# Substitutions at a nanobody interface with Ribonuclease H

The target was Ribonuclease H: MSDTEASKQVIIYTDGACSKNPGPGGWAAVLKYGEHIKEVSGGEPHTTNQRMEIMAVIGALRVLKQPCDVVVYSDSAYVINCFQQKWYVNWQRNGWRNSKGETVQNRDLWEELLSVMAPHKVQWKKVKGHAGVAWNERCDELARAAIPR

The starting nanobody, numbered sequentially along its chain, was: EVQLVESGGGLVQAGGSLRLFCAASGFTVSSNEVAWLRQAPGKRREWVADIFSNGYTDYADSVKDRFTISRDNAKNTVSLQMNSLKPEDTAIYFCARRIRELPFPVDEVREDDYYWGQGTQVTVSS

All structures and binding effects described here were inferred by computation rather than measured.

## CDR3 position 104

The substitution p.Phe104Asn was predicted to impair binding severely. In the starting nanobody, which served as the first working design, Phe104 lay against target residues Leu31, Lys32, Tyr33, His36, Lys38 and Val63. The mutant could not be placed reliably on the target, presumably because a short, polar amide was a poor match for the nonpolar parts of this patch.

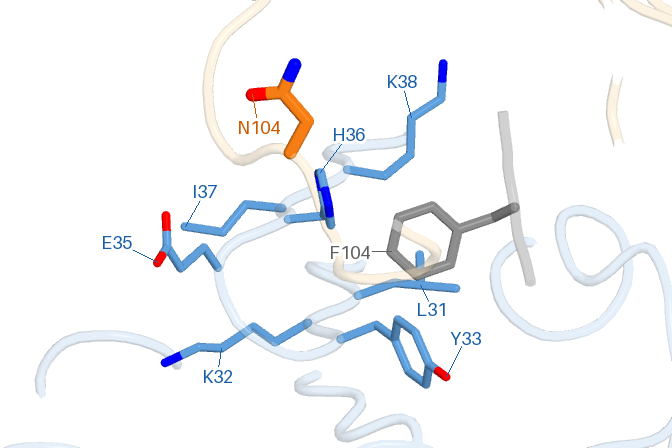
The p.Phe104Asn mutant overlaid on the earlier pose near target residues Leu31, Tyr33 and His36, with the old side chain in gray, the new in orange and target residues in blue. Each close-up shows one of several predicted models, with close polar atoms joined by dashes; only those that persist from model to model count as bonds in the text.

For p.Phe104Glu, predicted affinity was far lower than that of the working design. Again no dependable complex emerged. Burying a carboxylate against the target's Leu31 and Tyr33 would likely have cost more than the nearby lysines could repay, and Phe104 was retained.

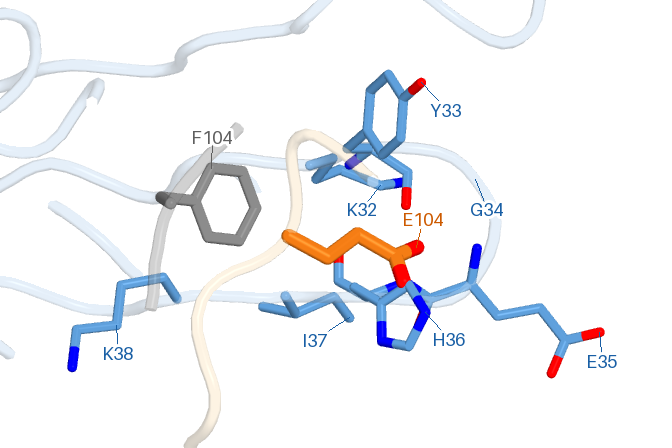
The p.Phe104Glu mutant overlaid on the earlier pose beside target residues Lys32, Tyr33, His36 and Lys38.

## CDR2 and target Lys65

The p.Tyr56Leu mutant, set against the working design, was predicted to be a roughly equivalent binder and was not adopted. Tyr56 had both packed against target Lys65 and hydrogen-bonded to it, whereas leucine kept only the packing. The hydrogen bond therefore appeared to contribute little.

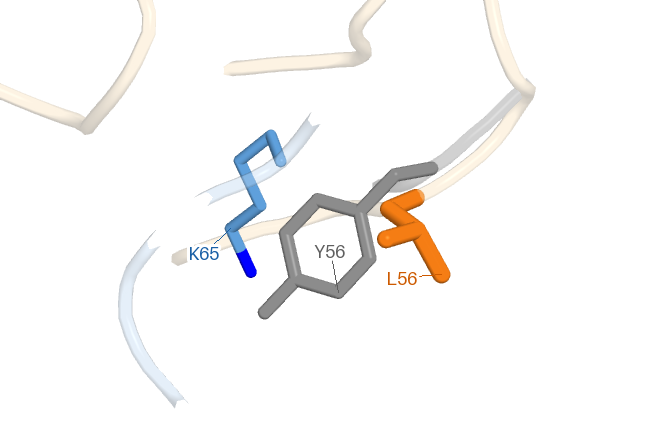
The p.Tyr56Leu substitution beside target Lys65.

Modelling suggested that p.Asn54Trp loosened binding relative to the working design. Asn54 had formed a hydrogen bond to the backbone of target Lys65, and the mutant's position on the target was uncertain. A bulky indole probably could not reproduce the close approach of the small amide, so asparagine stayed.

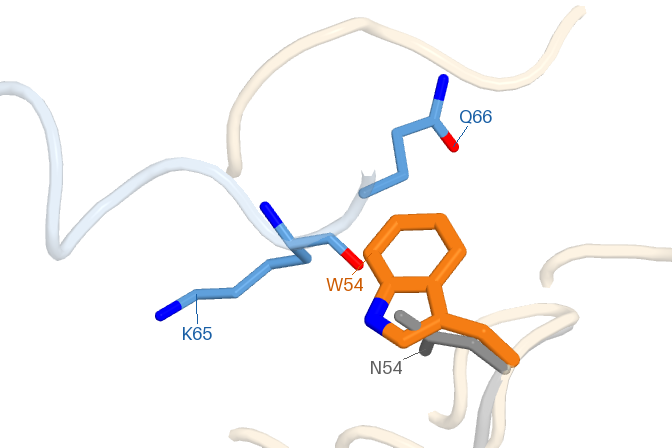
The p.Asn54Trp mutant overlaid on the earlier pose near target Lys65 and Gln66.

## CDR3 and the surface around target Tyr33

The substitution p.Phe104Met was predicted to improve binding, and this mutant became the working design. Methionine preserved the contacts with target Leu31, Lys32, Tyr33 and His36 but gave up those with Lys38 and Val63. Elsewhere, binder Pro103 reached target Cys68, while binder Asp107 packed against target Lys38 and formed a backbone-to-backbone hydrogen bond with target Ile37. Replacing a rigid ring with a flexible, still nonpolar chain may have let the surrounding loop settle more closely.

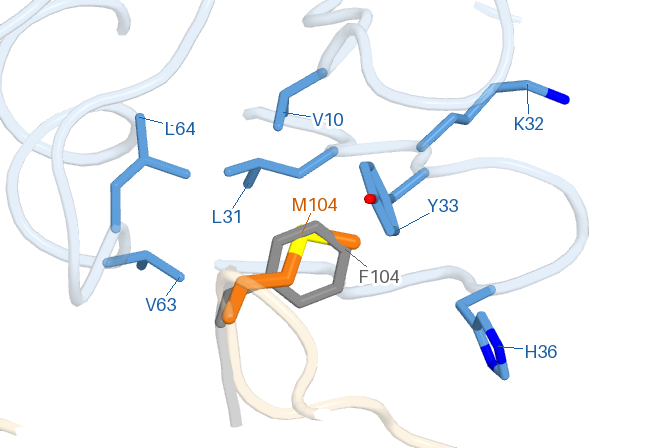
The p.Phe104Met substitution among target residues Leu31, Lys32, Tyr33, His36 and Val63.

With p.Leu102Ser, computed affinity fell far below that of the new working design. Leu102 had rested against the rings of target Tyr33 and His36, and the mutant gave no trustworthy pose. Serine was probably too small and polar to cover those rings.

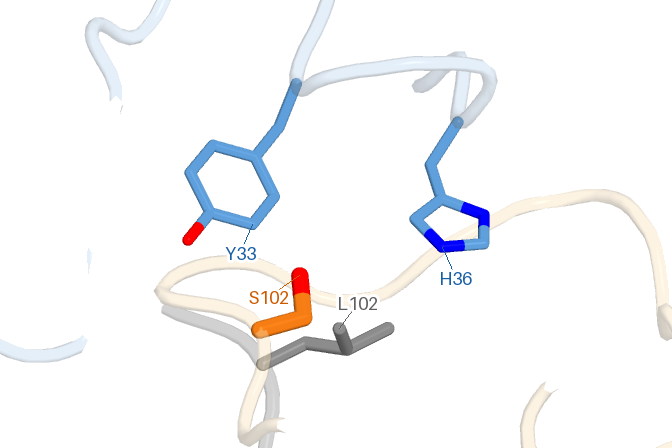
The p.Leu102Ser substitution beside target Tyr33 and His36.

The p.Pro103Gly mutant was predicted to be a much weaker binder than the working design. Pro103 had contacted target Val10, Tyr33, Gln66 and Cys68, and its backbone had hydrogen-bonded to that of target Lys65. No reliable arrangement was found with glycine, which plausibly sacrificed both the ring's packing and its restraint on the loop.

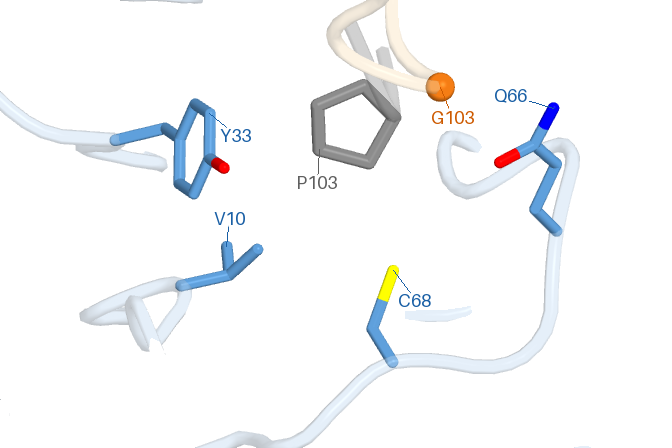
The p.Pro103Gly substitution among target residues Val10, Tyr33, Gln66 and Cys68.

Modelling indicated that p.Met104Leu greatly loosened binding compared with the working design. Whereas methionine had fitted against target Leu31, Lys32, Tyr33 and His36, leucine yielded no convincing complex. Hydrophobicity alone thus seemed insufficient: the branched leucine may have lacked the reach of methionine or phenylalanine.

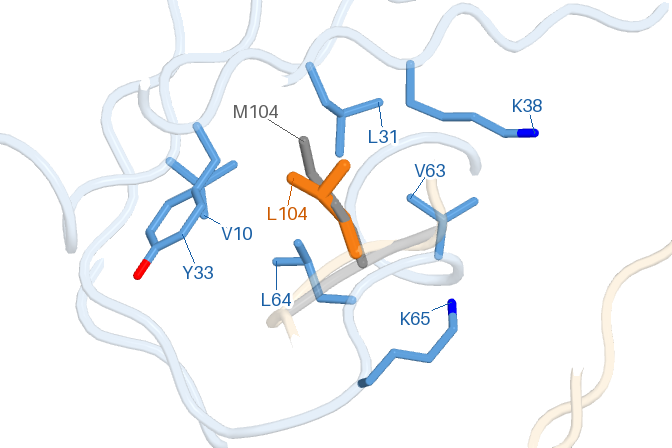
The p.Met104Leu substitution near target residues Leu31, Tyr33, Lys38 and Val63.

The substitution p.Val106Trp was predicted to impair binding greatly. Val106 had lain against target His36, but the mutant could not be positioned with confidence. The much larger indole may have crowded this surface or displaced the neighbouring loop residues. The working design therefore still carried only p.Phe104Met.

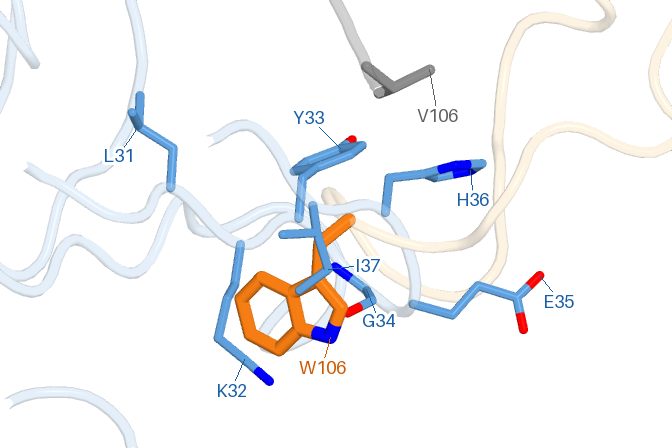
The p.Val106Trp mutant overlaid on the earlier pose along target residues Leu31 to Ile37.

## CDR2 position 56

For p.Tyr56Ala, predicted affinity was far higher than that of the working design, and the substitution was carried forward. By this stage Tyr56 only packed against target Lys65, a contact that alanine maintained. Binder Asp58 gained both packing and a salt bridge with that lysine, and binder Met104 reached target Leu64. The binder's Pro103 and Pro105 lost their contacts with target Val10 and Lys65, respectively. A small side chain may have made room for the lysine to pair with Asp58, which would also explain why the bulkier leucine had brought no benefit earlier.

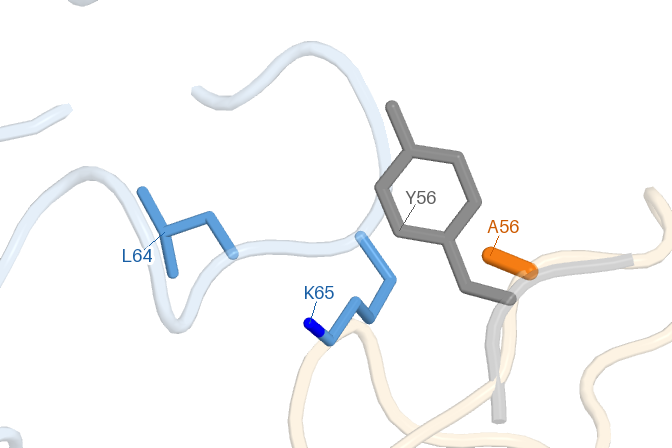
The p.Tyr56Ala substitution beside target Leu64 and Lys65.

## CDR3 arginines near target Glu35 and His36

The p.Arg110Thr mutant, set against the working design, was predicted to be a weaker binder. Arg110 had formed a salt bridge with target Glu35, whereas threonine made no persistent contact with the target. The loss of both length and positive charge was the likely cause.

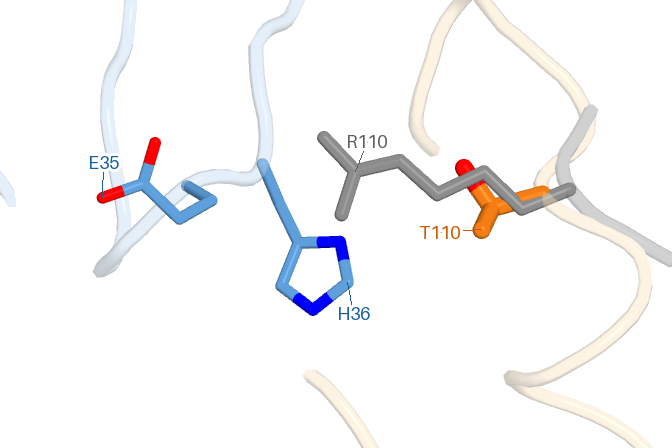
The p.Arg110Thr substitution near target Glu35 and His36.

The modelled complex suggested that p.Arg98Leu loosened binding greatly relative to the working design. Arg98 had only grazed target His36, and leucine held no stable contact. Binder Pro103, Met104 and Pro105 gained packing against target Val10, His36 and Lys65, respectively, while Ala56 parted from target Lys65 and Met104 from target Leu64. These contacts did not explain so large an effect, although the arginine might have supported the shape of CDR3. Both arginines were retained.

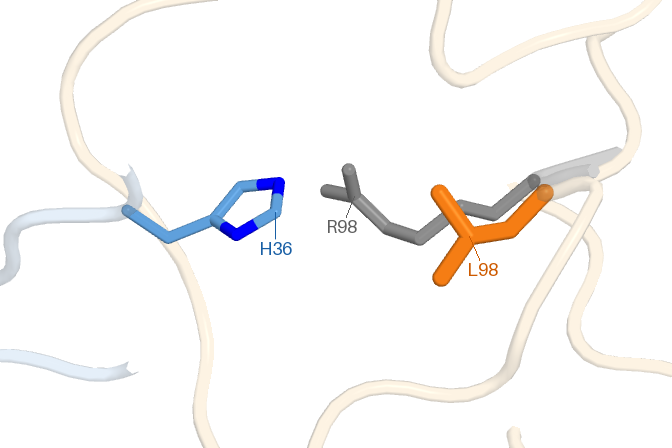
The p.Arg98Leu substitution near target His36.

## CDR3 between target Tyr33 and Lys65

The substitution p.Pro105Ala was predicted to improve binding and was added to the working design. Proline had packed against target Val63, whereas alanine merely brushed target Lys38. The backbone of binder Thr57 gained a hydrogen bond to target Lys65. Meanwhile, binder Met104 lost contact with target Lys32, and binder Asp107 lost its backbone bond to target Ile37 and its packing against Lys38. Releasing the proline's constraint may have eased the fit, but this mixed exchange offered no clear explanation.

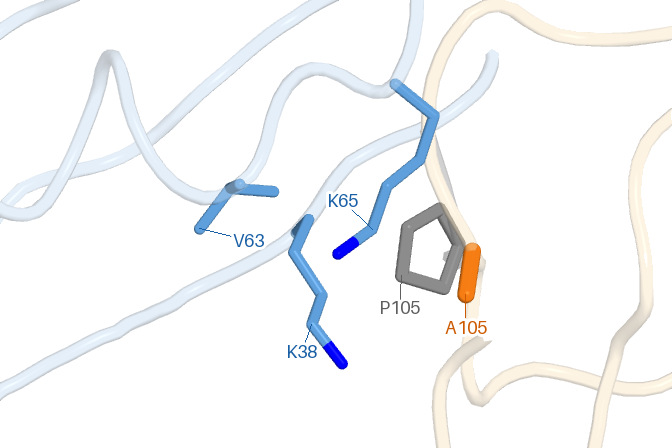
The p.Pro105Ala substitution among target residues Lys38, Val63 and Lys65.

When p.Leu102Ser was introduced into this background, computed affinity was far lower than that of the working design. Packing against target Tyr33 and His36 gave way to a backbone hydrogen bond with target Lys65. Binder Pro103 regained contact with target Val10, and binder Arg100 no longer lay near the like-charged target Lys8. However, target Lys65 lost its hydrogen bond to binder Thr57 and its salt bridge to binder Asp58. As before, leucine's cover of the two rings appeared hard to replace.

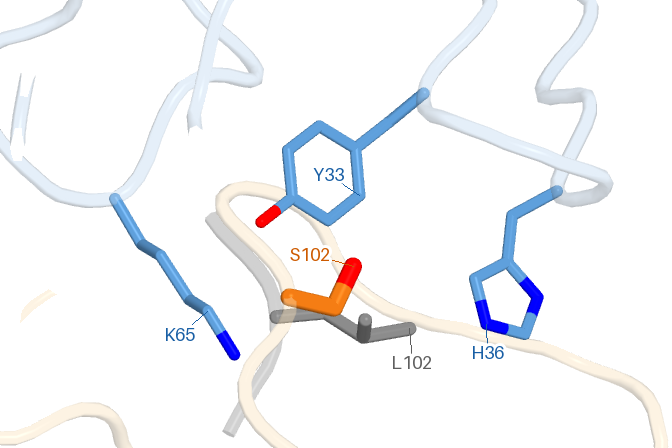
The p.Leu102Ser substitution with target residues Tyr33, His36 and Lys65.

The p.Met104Asp mutant was predicted to be a far weaker binder than the working design and was set aside. Met104 had been seated among target Leu31, Tyr33, Lys38, Val63 and Leu64, and aspartate produced no credible pose. In keeping with the asparagine and glutamate mutants, a strongly polar group seemed ill suited to this largely nonpolar site.

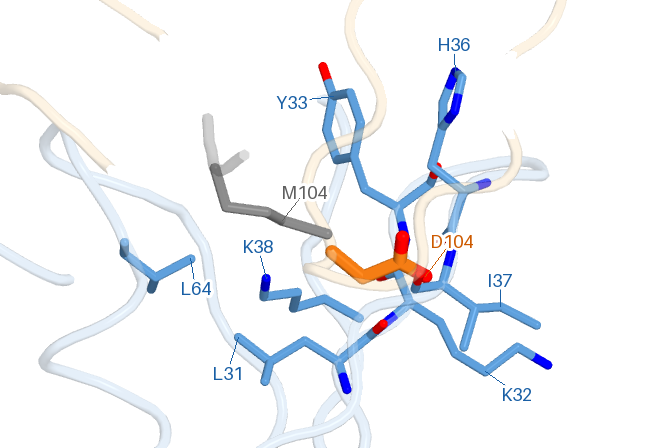
The p.Met104Asp mutant overlaid on the earlier pose near target residues Leu31, Tyr33, Lys38 and Leu64.

## The interface as a whole

The best design combined p.Tyr56Ala, p.Phe104Met and p.Pro105Ala. Its interface was modelled with confidence, and its predicted binding was far better than that of the starting nanobody.

Its sequence was: EVQLVESGGGLVQAGGSLRLFCAASGFTVSSNEVAWLRQAPGKRREWVADIFSNGATDYADSVKDRFTISRDNAKNTVSLQMNSLKPEDTAIYFCARRIRELPMAVDEVREDDYYWGQGTQVTVSS

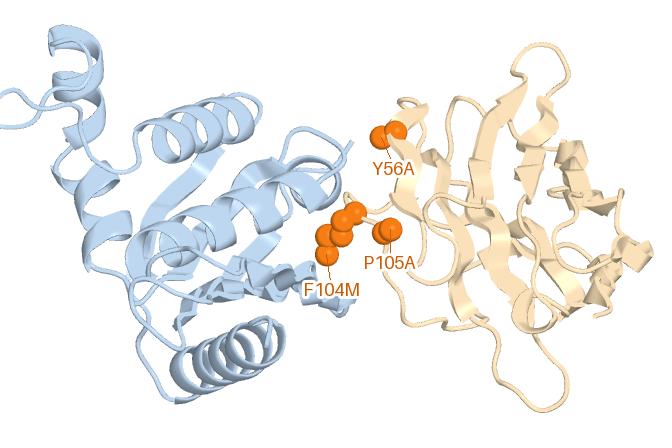
The whole final complex, with the target in pale blue, the binder in pale orange and the substituted side chains Ala56, Met104 and Ala105 as orange spheres.

The predictions favoured a nonpolar CDR3 segment around target Tyr33: leucine at 102 to cover the target's rings, proline at 103 to pack while its backbone bonded to target Lys65, and a long, flexible methionine at 104. Alanine was preferred to proline at 105. In CDR2, they favoured surrounding target Lys65 with packing from Phe52, hydrogen bonds from Asn54 and the Thr57 backbone, a small residue at 56 and the negative charge of Asp58. Arginine was preferred at 98 and 110, although in the final model Arg110 packed against target Glu35 without a salt bridge, while binder Asp107 formed one with target Lys38.

The predictions disfavoured polar or acidic residues and leucine at binder position 104, serine at 102, glycine at 103, tryptophan at 54 or 106, leucine at 98 and threonine at 110.